# Nanobody design against a Nitratifractor DnaJ domain protein

The target is the heat shock protein DnaJ domain protein from Nitratifractor.

Target sequence: MDIRKALEILGLPSLVTRREIKERYRQLARRYHPDRDEGDAARMGEINRAYETLMEYVENFRFRFDEEEINRHNPQASLNDKFKM

Starting nanobody, numbered sequentially along the chain: QVQLVETGGGLVQTGGSLRLSCKASGRTFDILNMGWFRQAPGKERDFVAKIFWGTGGTTYADSVKGRFTISRDNASNMVYLLMNNLKPEDTAVYYCAAETIESTAISGEAAYDYWGQGTQVTVSS

Predicted complex (target, then binder):
Amino acid sequence: MDIRKALEILGLPSLVTRREIKERYRQLARRYHPDRDEGDAARMGEINRAYETLMEYVENFRFRFDEEEINRHNPQASLNDKFKM
Amino acid sequence: QVQLVETGGGLVQTGGSLRLSCKASGRTFDILNMGWFRQAPGKERDFVAKIFWGTGGTTYADSVKGRFTISRDNASNMVYLLMNNLKPEDTAVYYCAAETIESTAISGEAAYDYWGQGTQVTVSS
């Protein structure tokens, strides 16, 4: 599934955490699961695939932990100022 | 509400191959992904591989990438782990696990709601 479509189906903005994705998914599942009053198996299946699409992206995403990225994240990067080795 | 049963464990020589199977039953509509974990004696349980139930997307631990293949058959509610080029360090109890819509944990092993009994894989030199 296209990531843009997955975000639209879940009603998520483009900048989200893993926690936010799961919390929105659980909210939708509580509402649309076939066992609920508003339940809809087709809608719930679409919500499931959207969630899986985003989680596959998140779980295979490669974070950069090289020196440049570490230093950018740590303004107290005294190690950079002390590369005396 | 989901039951998982592993089969296919056994004794195999270094360099050999083995295929594990996991049959899911019960409320299988609720399954989001299925995974394999393993636990060697005296060690913590480690992630091996997972497959997303609807999309078929996969994720592997670095230690098994290129040697192990996870696959699924949704019609029979089966998940498989094909293990090639086995090494003594692959010796462990292997567990099938499912994350369902009931899961509340954000990520990791804690997100898996249902677990099989485990199957022993022993790789001899």

All structures and binding effects here are model predictions, not experimental findings.

## 1. Arginine in place of Phe52

With arginine in place of binder Phe52, in CDR2, the predicted association with the target deteriorates. The phenyl ring lies against target Glu52, Met55 and Glu56, whereas the variant has no reliable pose. Despite the acidic neighbors, a positive charge apparently cannot replace the ring.

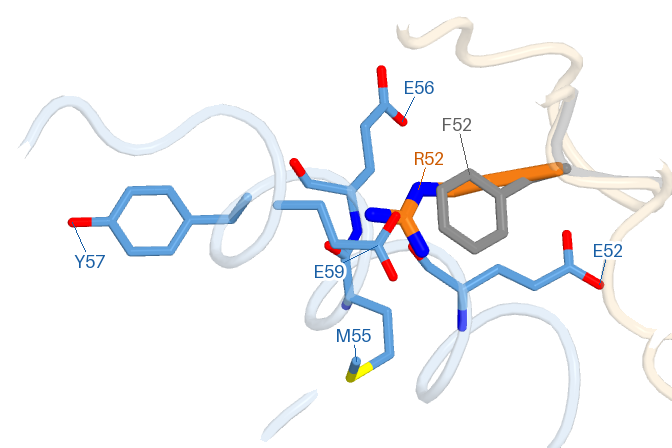
Arginine (orange) in place of Phe52 (gray), overlaid on the earlier pose, near target Glu52, Met55 and Glu56 (blue). Each close-up shows one of several predicted models, with close polar atoms joined by dashes; a bond that most other predictions lack is treated as absent in the text.

## 2. Leucine in place of Ser103

CDR3 receives leucine in place of Ser103, and the predicted outcome is a decline in binding. The serine hydrogen-bonds to target Lys22, and the variant cannot be placed with confidence. Losing the hydroxyl, adding bulk or both may be responsible.

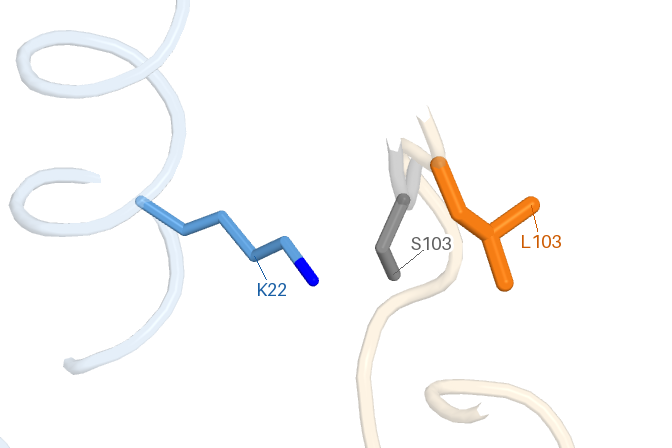
Leucine in place of Ser103, overlaid on the earlier pose, beside target Lys22.

## 3. Leucine in place of Phe52

Leucine in place of binder Phe52 is predicted to be unfavorable for binding. The ring's contacts with target Glu52, Met55 and Glu56 give way to an uncertain pose. Leucine is nonpolar but smaller and not flat, so hydrophobicity alone seems insufficient here.

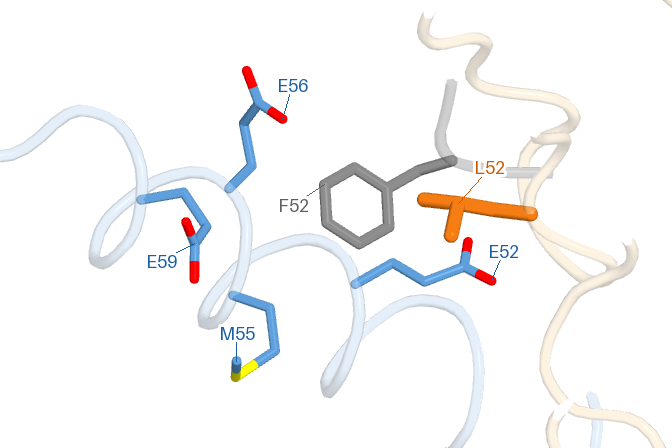
Leucine in place of Phe52, near target Glu52, Met55 and Glu56.

## 4. Glutamine in place of Ile106

If CDR3 carries glutamine in place of Ile106, the binder is expected to bind less strongly. Isoleucine rests against target Arg18 and Arg19, and no dependable pose emerges for glutamine. The hydrocarbon stems of these arginines may prefer a nonpolar partner to an amide.

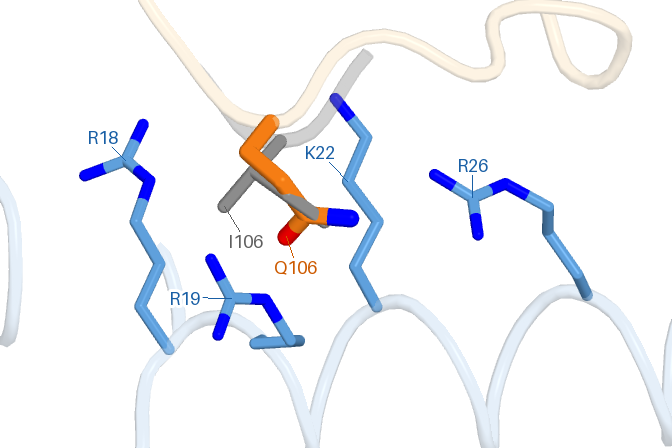
Glutamine in place of Ile106, near target Arg18 and Arg19.

## 5. Valine in place of Thr59

Given valine in place of Thr59, in CDR2, the binder is predicted to bind far more readily. The threonine hydrogen-bonds to target Asn60, while valine lies against target Glu59, and binder Thr55 gains a contact with target Arg49. Exchanging a hydroxyl for a methyl preserves the branched shape and may let the loop settle more snugly. This variant becomes the running best.

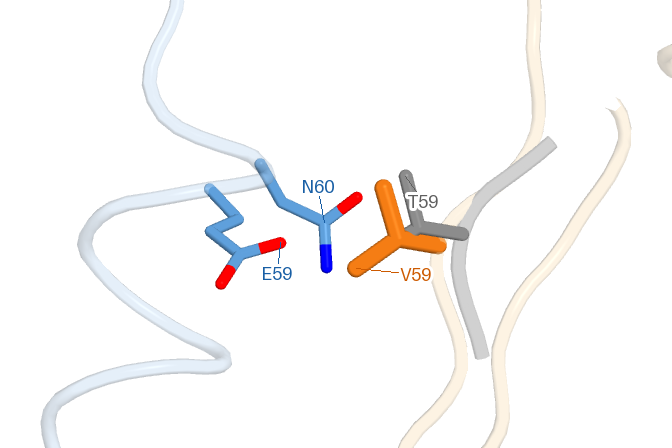
Valine in place of Thr59, beside target Glu59 and Asn60.

## 6. Asparagine in place of Thr55

Once CDR2 has asparagine in place of Thr55, modelled binding is far looser than for the running best. Threonine touches target Arg49 and Glu52 and makes a backbone hydrogen bond to the latter, but the variant's placement is unresolved. Asparagine lacks the branch and methyl group that probably support this fit.

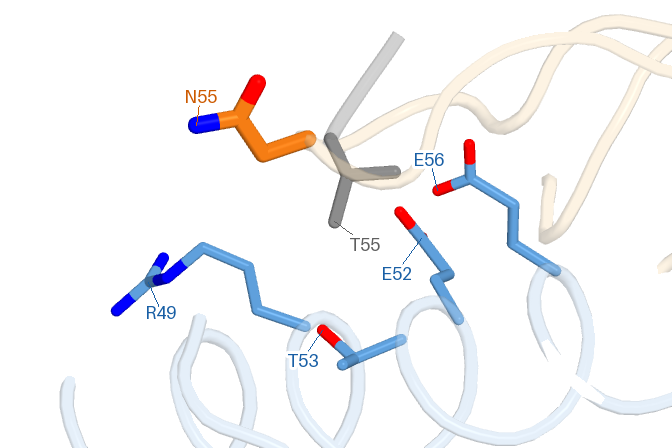
Asparagine in place of Thr55, overlaid on the earlier pose, near target Arg49 and Glu52.

## 7. Valine in place of Ile106

With valine in place of binder Ile106, the predicted association seems to hold. Both side chains contact target Arg18 and Arg19. Unlike glutamine, valine remains branched and nonpolar, which appears to be enough. The running best keeps isoleucine.

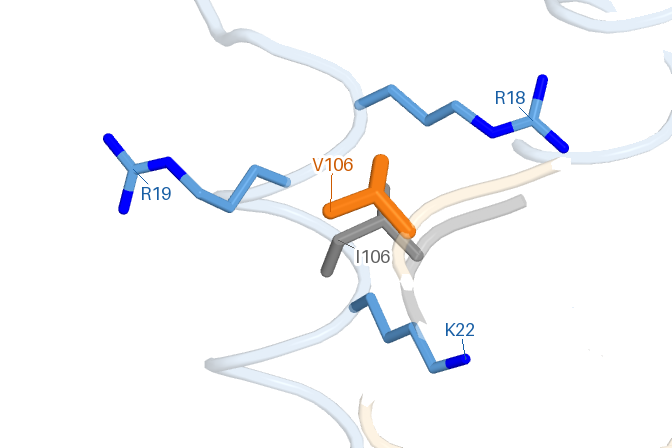
Valine in place of Ile106, near target Arg18 and Arg19.

## 8. Glutamine in place of Glu99

The next substitution is glutamine in place of Glu99, in CDR3, and the computed outcome is a steep decline in binding. Glutamate forms a salt bridge with target Lys22, and the variant has no trustworthy pose. Because glutamine is similar in size but neutral, the charge is probably what matters.

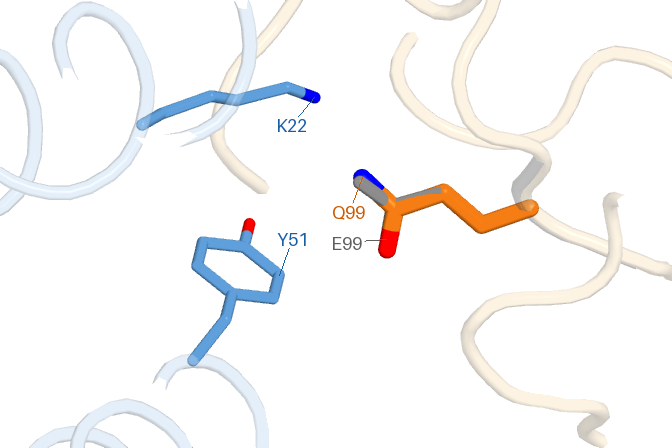
Glutamine in place of Glu99, overlaid on the earlier pose, near target Lys22 and Tyr51.

## 9. Valine in place of Phe29

Valine in place of Phe29, in CDR1, is predicted to be roughly neutral for binding. The ring touches target His33, Pro34 and Met44, while valine makes no consistent contact with the target. Those ring contacts therefore seem to contribute little. Phenylalanine stays in the running best.

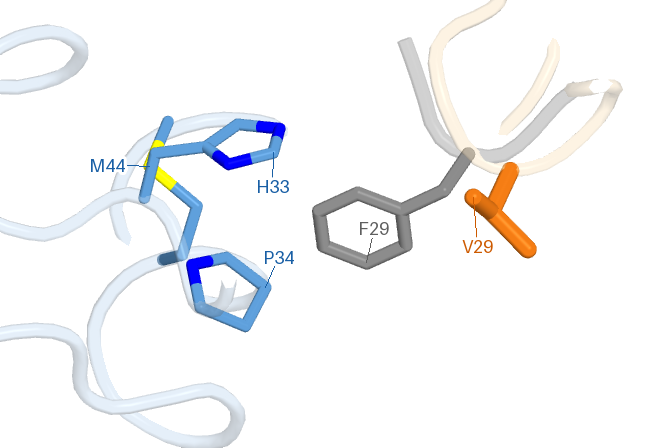
Valine in place of Phe29, near target His33, Pro34 and Met44.

## 10. Leucine in place of Phe52, with Val59

If the running best, now carrying Val59, takes leucine in place of Phe52, it is expected to bind much less strongly. As in round 3, the ring's fit against target Glu52, Met55 and Glu56 gives way to an uncertain pose. The gain from Val59 evidently does not make the ring dispensable.

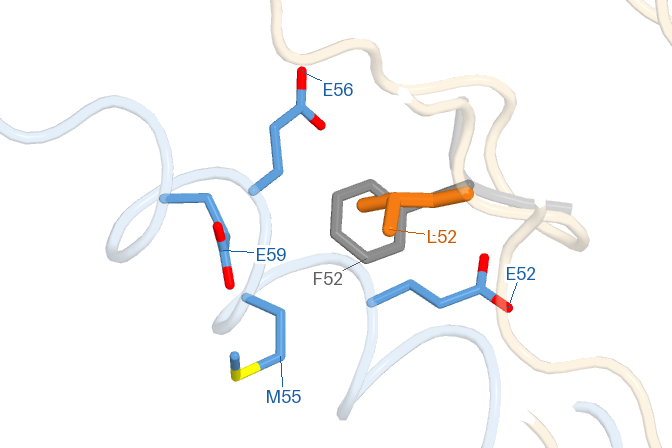
Leucine in place of Phe52, near target Glu52, Met55, Glu56 and Glu59.

## 11. Tyrosine in place of Thr104

Given tyrosine in place of Thr104, in CDR3, the binder is predicted to bind far less readily. Threonine only grazes target Lys22 and Arg26, yet the variant cannot be positioned reliably. Such light contacts do not explain the loss, though a large ring might crowd the interface or reshape the loop.

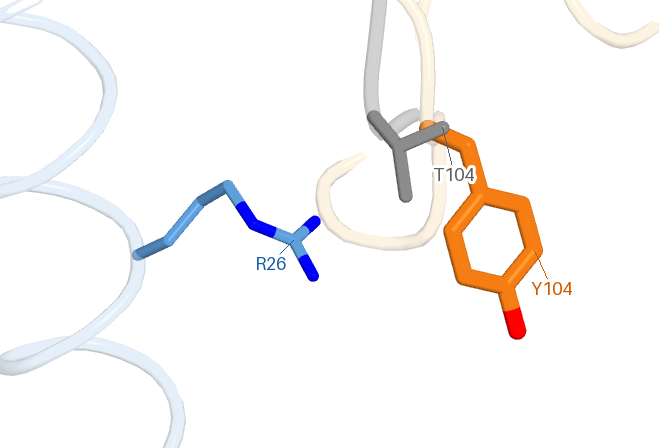
Tyrosine in place of Thr104, overlaid on the earlier pose, beside target Arg26.

## 12. Glutamine in place of Val59

Once the binder has glutamine in place of Val59, it binds much more loosely in the prediction. Valine sits against target Glu59, and glutamine yields no convincing pose. Since valine also outperforms threonine, this position seems to favor a compact nonpolar group over a hydrogen-bonding one.

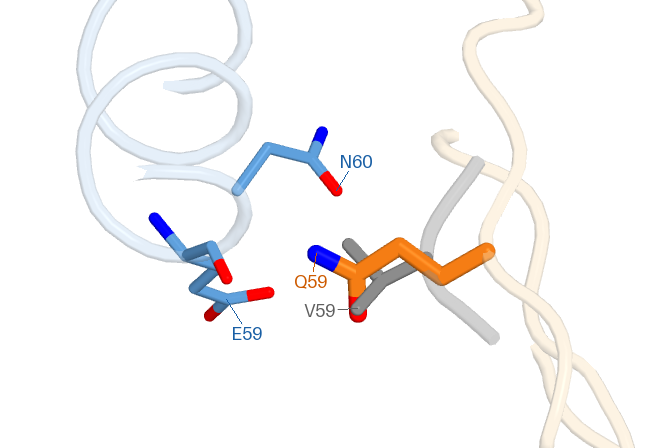
Glutamine in place of Val59, beside target Glu59 and Asn60.

## 13. Leucine in place of Ile101

With leucine in place of Ile101, in CDR3, the predicted association deteriorates sharply. Isoleucine contacts target Tyr25 and His33 and makes a backbone hydrogen bond to target Arg26. Leucine retains only the Tyr25 contact, and binder Phe29 loses touch with target Pro34. The two side chains are isomers, so shape, and perhaps reach toward His33, is the likely difference.

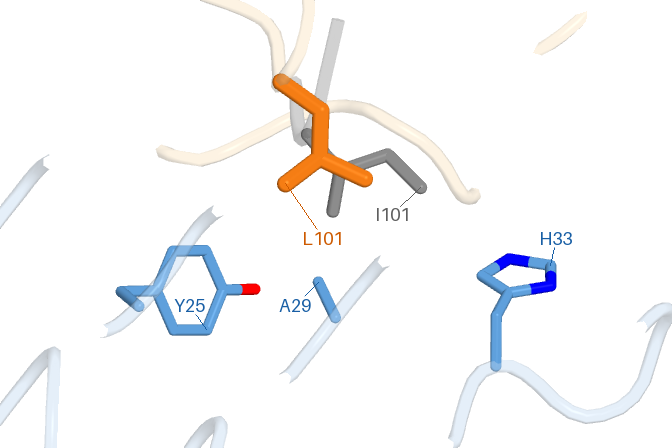
Leucine in place of Ile101, near target Tyr25, Ala29 and His33.

## 14. Tyrosine in place of Glu99

The binder receives tyrosine in place of Glu99, and the predicted outcome is a large decline in binding. The salt bridge to target Lys22 is no longer possible, and the pose is undetermined. Tyrosine and glutamine both lack a negative charge, which strengthens the case for an acid here.

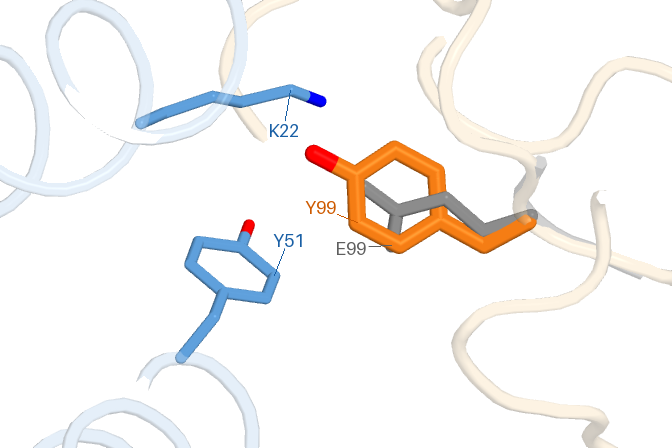
Tyrosine in place of Glu99, overlaid on the earlier pose, near target Lys22 and Tyr51.

## 15. Isoleucine in place of Leu32

Isoleucine in place of Leu32, in CDR1, is predicted to be favorable for binding. Both residues nestle against target Tyr25 and Tyr51, so the contacts alone do not explain the gain. Branching closer to the backbone may fit these rings better or steady the loop. The variant becomes the running best, carrying Ile32 and Val59.

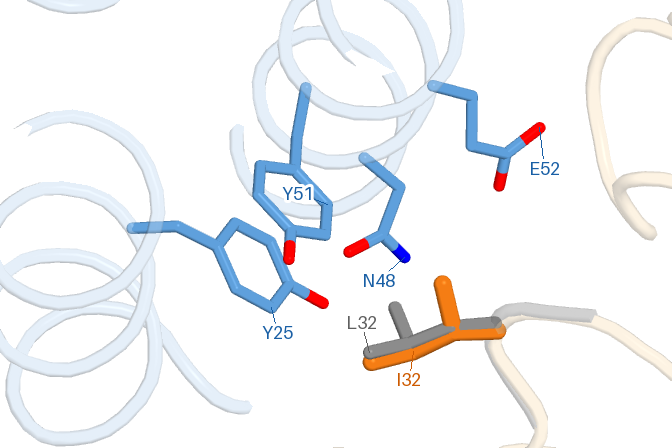
Isoleucine in place of Leu32, near target Tyr25 and Tyr51.

## 16. Valine in place of Ile106, with Ile32

If this running best takes valine in place of Ile106, it is expected to bind about as strongly. Either residue lies against target Arg18 and Arg19 and makes a backbone hydrogen bond to Arg18. Isoleucine's extra carbon again seems unimportant, and the running best is unchanged.

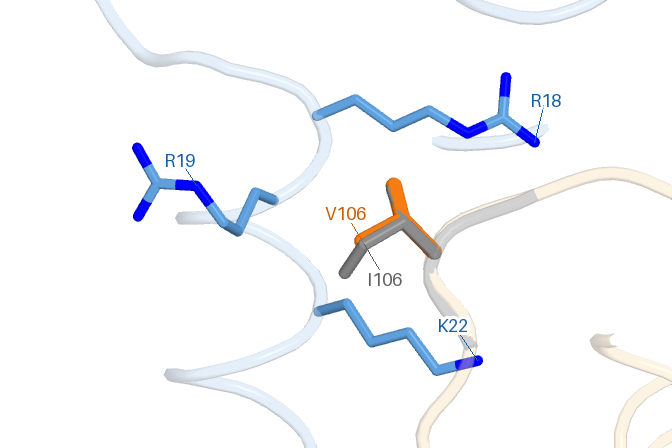
Valine in place of Ile106, near target Arg18, Arg19 and Lys22.

## 17. Histidine in place of Phe52

Given histidine in place of Phe52, the binder is predicted to bind far less readily. Phenylalanine covers target Glu52, Met55 and Glu56, whereas the variant has no well-defined pose. Histidine is aromatic but smaller and more polar. Together with the arginine and leucine results, this suggests a need for a broad nonpolar ring.

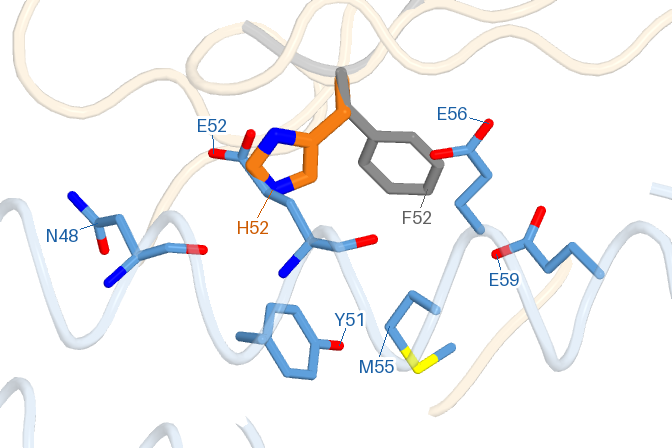
Histidine in place of Phe52, overlaid on the earlier pose, near target Glu52, Met55 and Glu56.

## 18. Tryptophan in place of Ile101

Once the binder has tryptophan in place of Ile101, it binds more tightly in the prediction. Tryptophan keeps isoleucine's contacts with target Tyr25 and His33, extends to Ala29, Arg30 and Met44, and adds a hydrogen bond to His33. Where leucine covers less of this patch, the indole covers more, which plausibly explains their opposite outcomes. Trp101 joins Ile32 and Val59 in the running best.

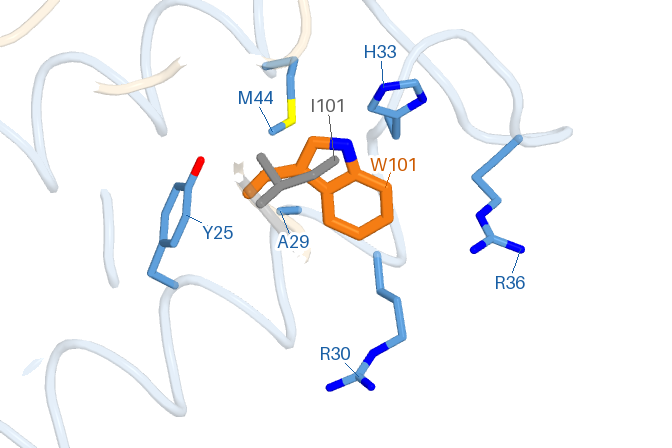
Tryptophan in place of Ile101, among target Tyr25, Ala29, Arg30, His33 and Met44.

## 19. Valine in place of Ile106, with Trp101

With valine in place of binder Ile106, the predicted association again seems to hold. Valine still touches target Arg18 and Arg19 but lacks the backbone hydrogen bond to Arg18, while binder Ser103 gains a backbone hydrogen bond to target Lys22. These shifts may offset each other or simply be minor. Isoleucine is retained.

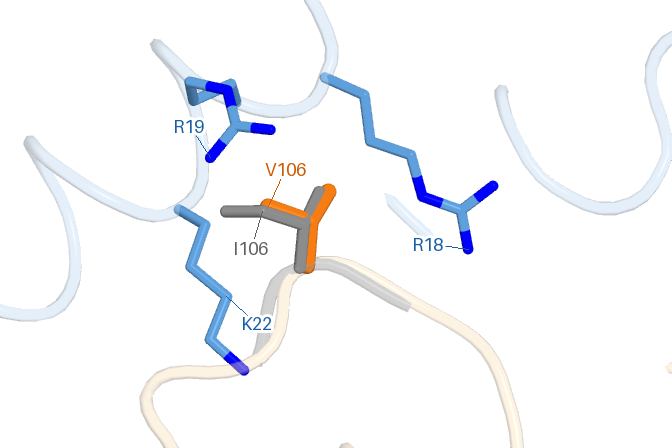
Valine in place of Ile106, near target Arg18, Arg19 and Lys22.

## The best design

The overall best is the round 18 design, with isoleucine in place of Leu32, valine in place of Thr59 and tryptophan in place of Ile101. It is predicted to bind far better than the starting nanobody, with a confidently modelled interface.

Final sequence: QVQLVETGGGLVQTGGSLRLSCKASGRTFDIINMGWFRQAPGKERDFVAKIFWGTGGTVYADSVKGRFTISRDNASNMVYLLMNNLKPEDTAVYYCAAETWESTAISGEAAYDYWGQGTQVTVSS

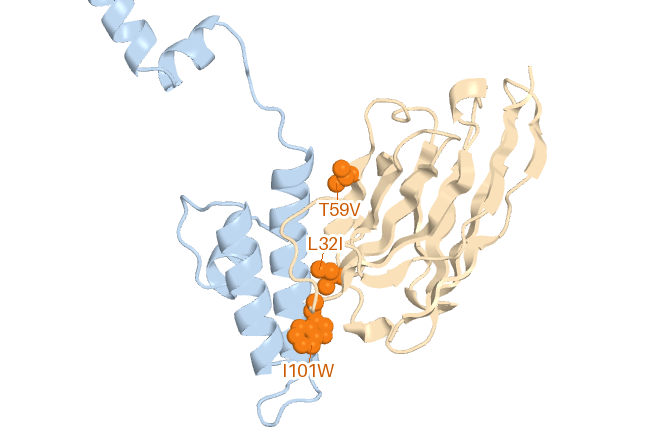
The final complex, with the target pale blue, the binder pale orange and the side chains that differ from the start as orange spheres.

## What this target wants from a binder

The predictions favor well-fitted, largely nonpolar side chains against the target's helices. Binder position 52 prefers phenylalanine over target Glu52, Met55 and Glu56. Position 101 does best with tryptophan, which spans target Tyr25, His33 and Met44. Compact branched residues suit the other nonpolar sites: isoleucine at 32 against target Tyr25 and Tyr51, valine at 59 against target Glu59, and isoleucine or valine at 106 against target Arg18 and Arg19.

Among polar positions, the predictions favor keeping binder Glu99 and Ser103 as partners for target Lys22, and Thr55 beside target Arg49 and Glu52. The final model also pairs binder Arg27 with target Asp35, and binder Lys50 with target Glu59, but these salt bridges are untested. Binder Phe29 appears more forgiving, as it tolerates valine.

The predictions argue against neutralizing binder position 99, putting glutamine at 59 or 106 or asparagine at 55, and adding bulk at 103 or 104. They also disfavor arginine, leucine or histidine at 52. Even similar side chains need individual testing, since isoleucine is favored over leucine at both 32 and 101.